Scientist: A bulky tryptophan sits in a helix at this site on a NIPSNAP domain-containing protein from Actinomycetes.

The target is: MLAELRTYTLTADGREPMLRQFEEVSRPIFADIGIVVHGPWLRSLKKGEVFVYVAEFDSPDDRDAKWAAFREHPDWVQAQAREAASGSPGPIAAMETVELSR

The starting nanobody is: QVQLVESGGGLVQPGGSLRLSCAASGDTFSGSIMTWVRQAPGKGPEWIATIFLDGSADYDDSTKGRFTISRDNAKNTLYLQMTSLKPEDTALYYCAKLPPFAQDPKDIDFAYRGPGTQVTVSS

Predicted complex (target, then binder):
Amino acid sequence: MLAELRTYTLTADGREPMLRQFEEVSRPIFADIGIVVHGPWLRSLKKGEVFVYVAEFDSPDDRDAKWAAFREHPDWVQAQAREAASGSPGPIAAMETVELSR
Amino acid sequence: QVQLVESGGGLVQPGGSLRLSCAASGDTFSGSIMTWVRQAPGKGPEWIATIFLDGSADYDDSTKGRFTISRDNAKNTLYLQMTSLKPEDTALYYCAKLPPFAQDPKDIDFAYRGPGTQVTVSS
Repeated sequence: MLAELRTYTLTADGREPMLRQFEEVSRPIFADIGIVVHGPWLRSLKKGEVFVYVAEFDSPDDRDAKWAAFREHPDWVQAQAREAASGSPGPIAAMETVELSR
Repeated sequence: QVQLVESGGGLVQPGGSLRLSCAASGDTFSGSIMTWVRQAPGKGPEWIATIFLDGSADYDDSTKGRFTISRDNAKNTLYLQMTSLKPEDTALYYCAKLPPFAQDPKDIDFAYRGPGTQVTVSS
């Protein structure tokens, strides 16, 4: 079993859009694909608000397959197309993923 | 709609240097996370580097220390400074804008990329 700690530094106005996208788009897709997710959590830091969640996987191969399925998921593709059409810069200023193991 | 156009590619000898540019049209460049990707003939795309809104950057291990990503938001331009070039760096280089809710900068999404500029490293 392995996990990914996913950390997103948000833009100044990014809290609401990030939470909305996560709960309305990402979380249903995680459930559909079978990605176990913990969180999200928010934390205030010097450089801005940070959005954090943890995703769990059975193996590196399971992780790679499930992220590929996420990127190709019709609801994800549609959401990305909608955001592209809006011209909005989005809520994310930086991101980091750290692999964790037990 | 954002358009990206790369330039600065060319033929260079091993050990040489090039500076690639990526000109963005549109008013969202300063709010976008930008990345450089390359693709050699017959190979899949390879992530090189990503620059975040605060100017911090993340690099693939194979080019770390030789390549530097930077941006000039006033000019809507992304740069890749390449040094100590090797024949294995030969590829078509493109810039890309990560979508607003991209999950991982290493997960290449070609929806927001330019046509690329060719870099050839040969004697």

Colleague: The structures are computed, so read every binding effect as a prediction, not a measurement. Each mutant is compared with the baseline, the best design so far.

Scientist: Binder L53, in CDR2, packs against target A93 and shares a backbone hydrogen bond with it. P105, in CDR3, touches target M95. Is L53->W with P105->M a gain or a loss?

Colleague: A large predicted loss, with no reliable pose. Tryptophan may crowd the backbone pairing, or losing proline may loosen CDR3.

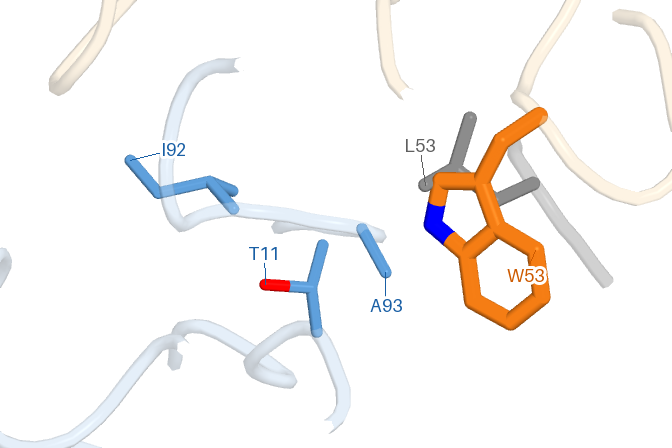
L53->W near target T11, I92 and A93, with the old side chain gray, the new one orange and target residues blue. Only one of the repeated predictions is pictured each time, with dashes for its possible hydrogen bonds; the text goes by what most predictions agree on, which may be fewer bonds.

Scientist: Binder G31, in CDR1, grazes target P89. Your verdict on G31->D: tighter, looser or the same?

Colleague: About the same, as modelled, so the baseline stays. Aspartate rests against P89 and binder Q103 gains a hydrogen bond to target S26, but binder I33 leaves target A93.

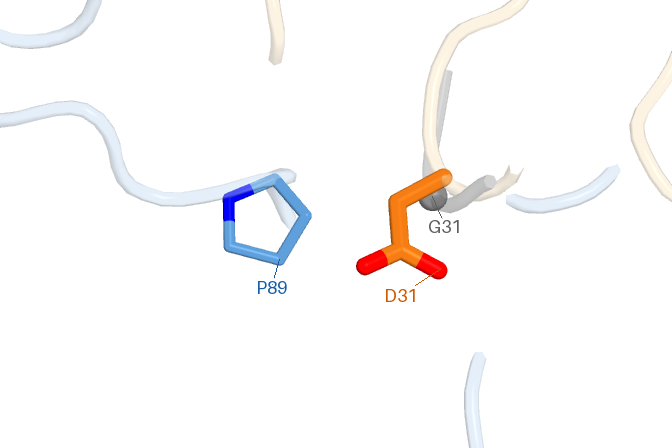
G31->D beside target P89.

Scientist: In CDR3, F101 nestles among target M18, Q21, E83 and P91, while binder A102 only brushes the surface. Does F101->N with A102->V improve binding, or is it a liability?

Colleague: A severe predicted liability, leaving the pose uncertain. Lost aromatic packing could explain it, though valine may contribute.

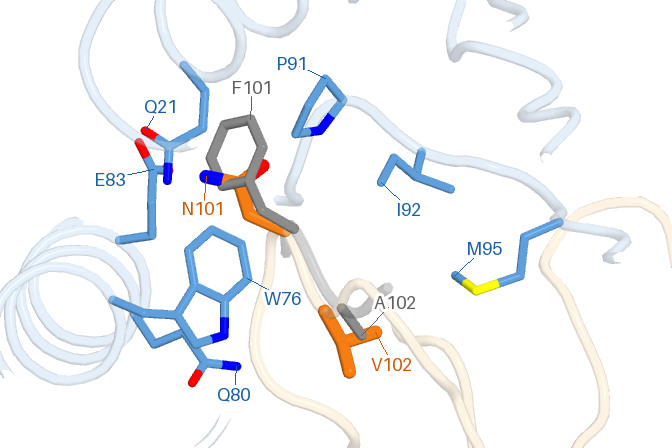
F101->N and A102->V near target Q21, E83, P91 and M95.

Scientist: Binder L98, in CDR3, leans on target M95. Would L98->E make binding worse or better?

Colleague: Worse, by prediction. Glutamate finds no stable contact, and binder I33 loses target A93. A charge probably suits that nonpolar methionine poorly.

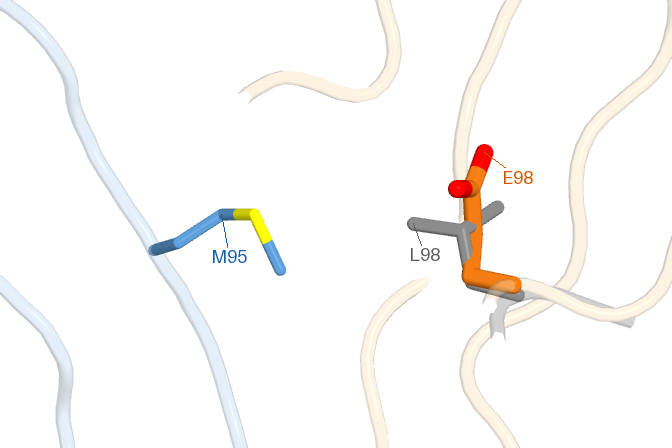
L98->E beside target M95.

Scientist: Binder D104, in CDR3, forms a salt bridge with target R6. Should I expect D104->W, together with F101->H in the pocket by target M18, to leave binding intact?

Colleague: Expect a change, much for the worse. No dependable pose emerges, and the lost charge pair cannot be separated from the lost phenylalanine.

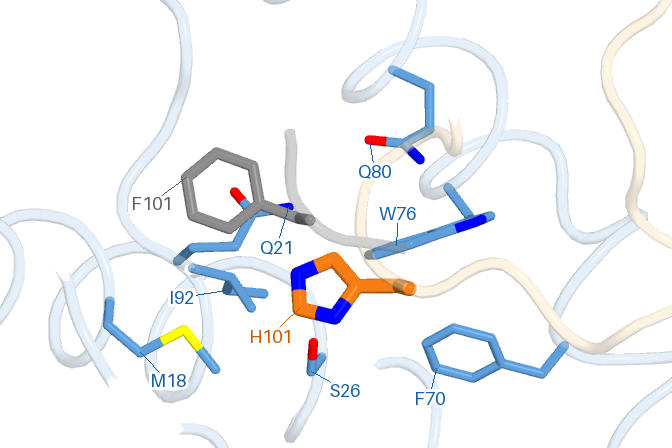
F101->H, laid onto the baseline pose, near target M18, Q21 and W76.

Scientist: Binder F52, in CDR2, covers target strand residues A94 and M95. Would F52->N hold on more firmly?

Colleague: No, less firmly in the model. Asparagine keeps A94 and hydrogen-bonds to the M95 backbone, which apparently cannot repay the lost packing against methionine.

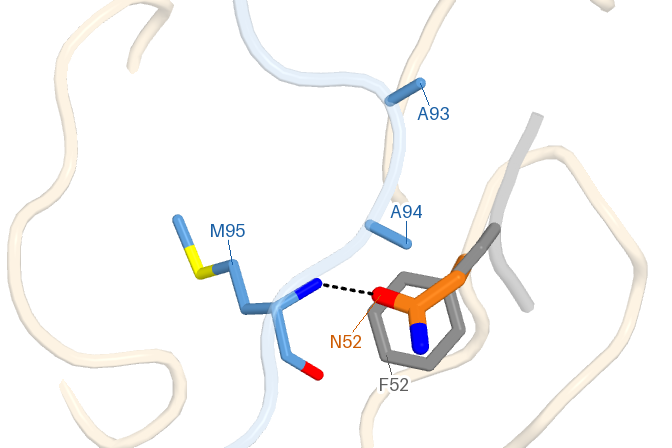
F52->N along target A93, A94 and M95.

Scientist: F101->A alone removes the ring lying between target M18 and P91. A gain or a loss, in your view?

Colleague: A large computed loss, without a convincing pose. This isolates the phenylalanine and suggests that its ring anchors CDR3.

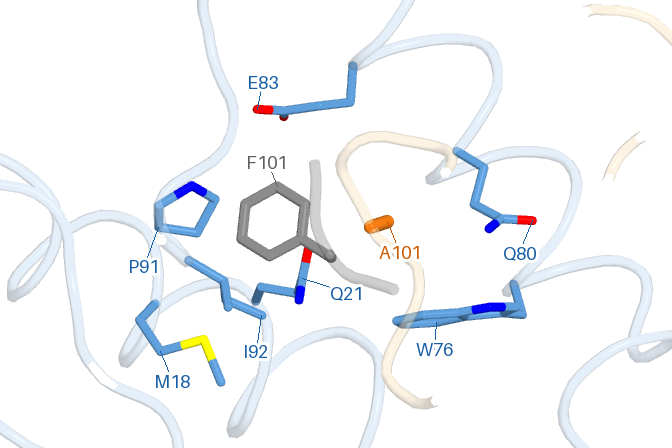
F101->A amid target M18, Q21, E83 and P91.

Scientist: Binder I33, in CDR1, touches target I92 and A93. Is I33->L tighter, looser or the same?

Colleague: Predicted tighter, and it becomes the baseline. Leucine keeps only A93, while binder F110 now meets target V77. The different branching may let the binder settle differently, but the local contacts don't explain the gain.

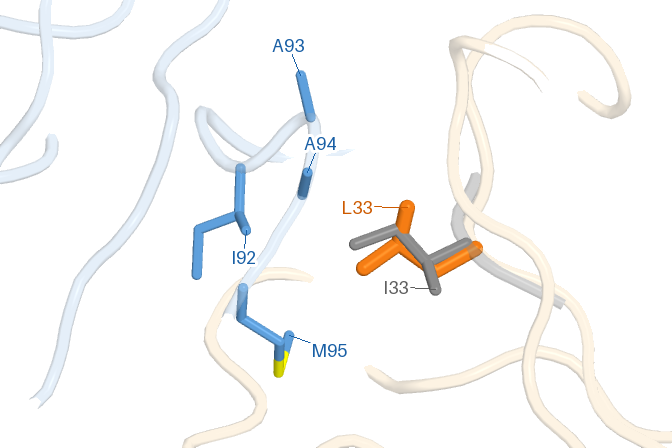
I33->L beside target I92, A93, A94 and M95.

Scientist: In CDR3, P100 rests on target E83, and Y112 on target A84. Is P100->M with Y112->V an improvement or a liability?

Colleague: A predicted liability. Methionine keeps E83 and reaches target S88, P89 and G90, but valine has no lasting contact. Losing tyrosine may outweigh the added packing.

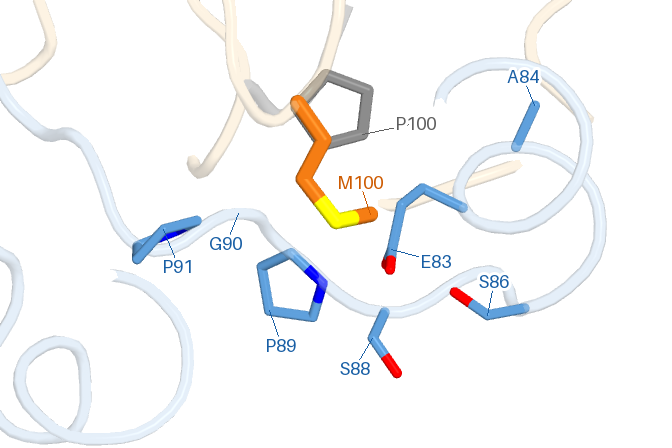
P100->M near target E83, S88, P89 and G90.

Scientist: In this baseline, binder F101 also touches target P17. Would F101->Q bind worse or better?

Colleague: Far worse, as computed, with no trustworthy pose. A flexible, polar side chain seems no substitute for a flat hydrophobic ring.

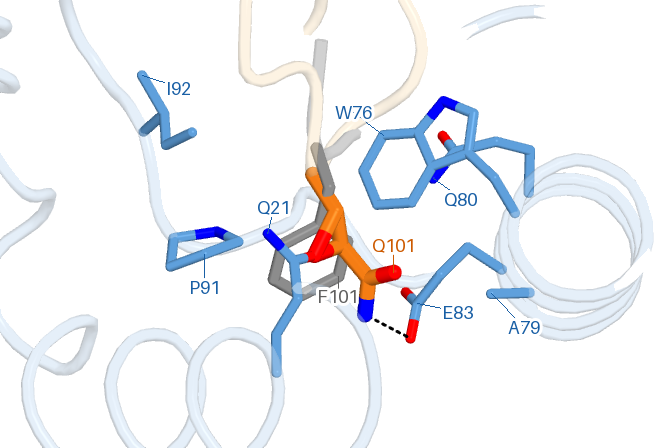
F101->Q among target Q21, W76, E83 and P91.

Scientist: Binder S32, in CDR1, has no consistent partner on the target. Should I expect S32->F to change binding?

Colleague: Expect a change for the better, which joins L33 in the baseline. The ring lies against target S88 and P89, although binder D107 stops packing against target R71. Aromatic faces often sit well on proline, a likely reason here.

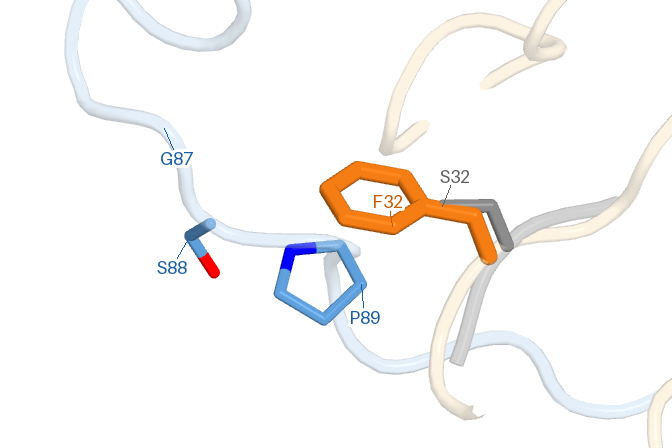
S32->F beside target G87, S88 and P89.

Scientist: Binder L53 still pairs with target A93, and F101 fills its pocket. Would L53->Y with F101->Y grip more firmly?

Colleague: No, far less firmly by prediction, and the pose is unresolved. The pocket may reject the added hydroxyl, or the other tyrosine may disturb the strand pairing.

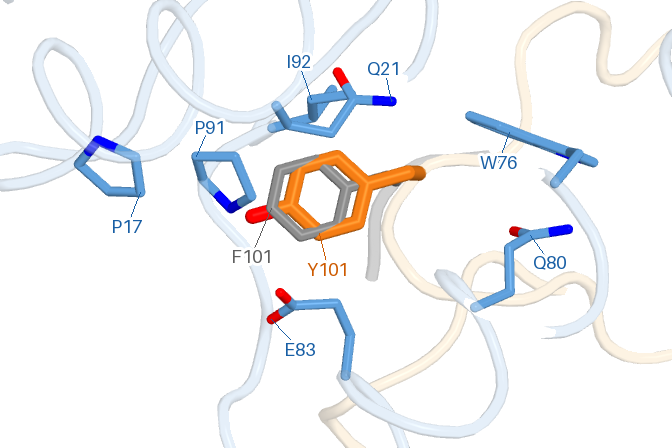
F101->Y near target P17, Q21, E83 and P91.

Scientist: F32->L replaces the ring on target S88 and P89, and F101->M the ring in the pocket. Together, a gain or a loss?

Colleague: A large modelled loss. Leucine makes no settled contact. Methionine keeps target Q21, E83 and P91 but misses P17 and M18. Hydrophobicity without the ring shape seems insufficient, though neither replacement is isolated.

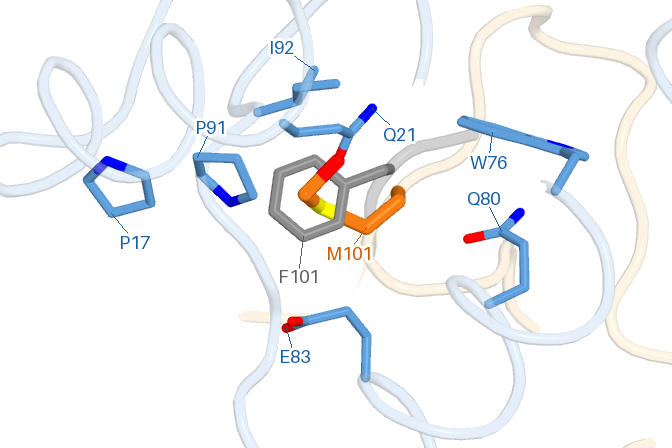
F101->M near target P17, Q21, E83 and P91.

Scientist: Binder Q103, in CDR3, touches target W67 and F70, and its backbone hydrogen-bonds to target R6 and Y8. Your verdict on Q103->P with F32->S, which takes the ring off target P89?

Colleague: Much looser, as predicted. Serine loses the loop. Proline keeps the backbone bonds but trades W67 and F70 for target W76, while binder D107 regains packing and a salt bridge with target R71. Either loss of packing could be responsible.

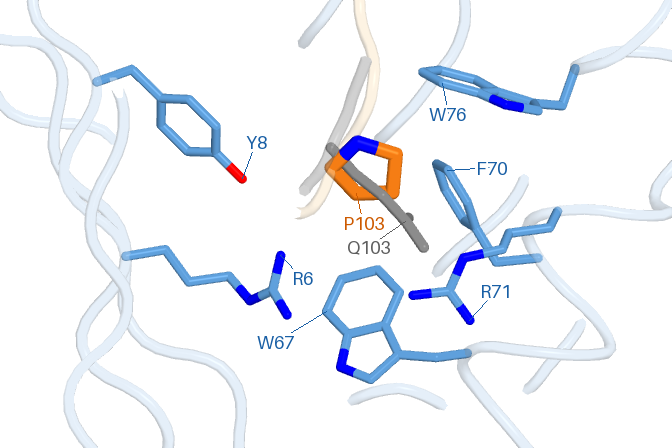
Q103->P among target R6, Y8, W67, F70 and W76.

Scientist: Binder P100 touches target E83 and P89, and Q103 still meets target W67 and F70. Does P100->N with Q103->L improve binding, or is it a liability?

Colleague: It improves predicted binding, and both enter the baseline. Asparagine hydrogen-bonds to E83 and the backbone of target S88 and G90. Leucine keeps the backbone bonds and packs among target W67, F70, R71 and W76. Elsewhere, binder T28 reaches target P89, L33 reaches target I92, and D104 bridges to target R71, while F32 leaves target S88. An amide plausibly suits the loop backbone, and leucine the aromatic patch, but neither earns sole credit.

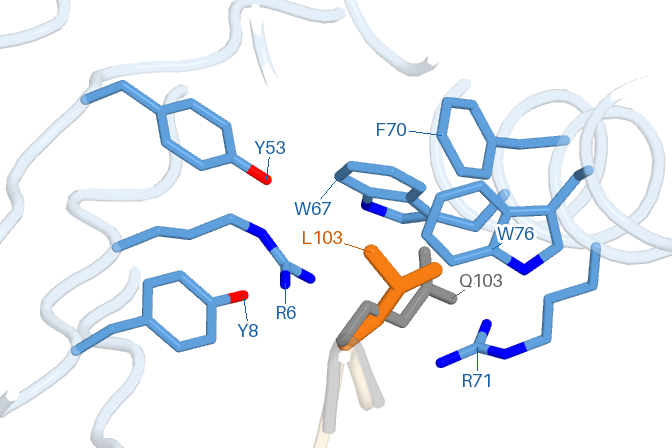
Q103->L among target W67, F70, R71 and W76.

Scientist: Binder F32 now rests on target P89, and N100 bonds to that loop and target E83. Would F32->S with N100->P be worse or better?

Colleague: Worse in the model. Serine only skims P89, proline touches E83 and P89 without the hydrogen bonds, and binder L33 loses target I92. Both replacements probably reduce the fit to this loop.

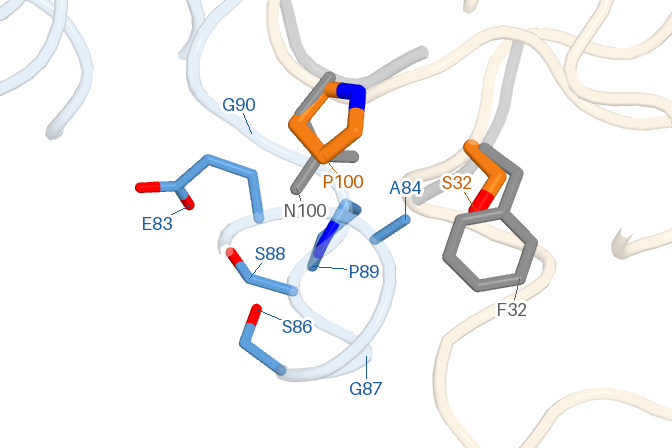
N100->P and F32->S near target E83, S88, P89 and G90.

Scientist: Which design is best overall?

Colleague: The one carrying I33->L, S32->F, P100->N and Q103->L. It is predicted to bind far better than the start, with a confidently modelled interface.

Its sequence is: QVQLVESGGGLVQPGGSLRLSCAASGDTFSGFLMTWVRQAPGKGPEWIATIFLDGSADYDDSTKGRFTISRDNAKNTLYLQMTSLKPEDTALYYCAKLPNFALDPKDIDFAYRGPGTQVTVSS

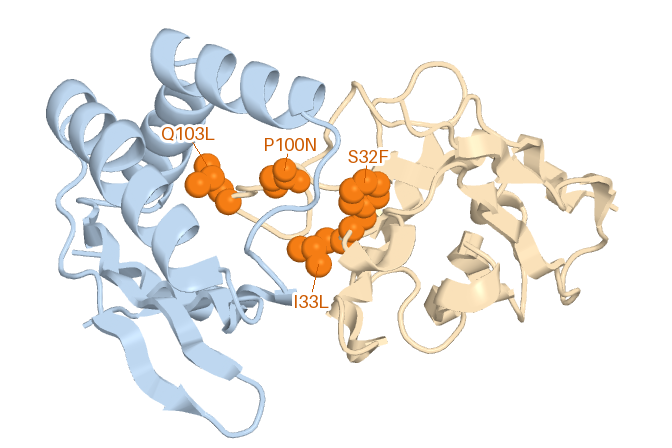
The final complex, with the target pale blue, the binder pale orange and side chains that differ from the start as orange spheres.

Scientist: What does this target want from a binder?

Colleague: The predictions favor phenylalanine at binder position 101, against target P17, M18, Q21, E83 and P91. Every mutant replacing it fares far worse, though only alanine and glutamine appear alone. Along target A93 to M95, they favor the binder's nonpolar L33, F52 and L98, with L53 pairing backbones. The target loop around P89 suits an aromatic ring at binder position 32. A hydrogen-bonding amide at 100 and a leucine at 103, facing the target's aromatics, are favored as a pair. The best design also keeps acidic D104 and D107 at the target's arginines, and Y112 on target A84. The predictions argue against a negative charge beside target M95, or trading a well-packed ring for a polar side chain, even one that gains a hydrogen bond.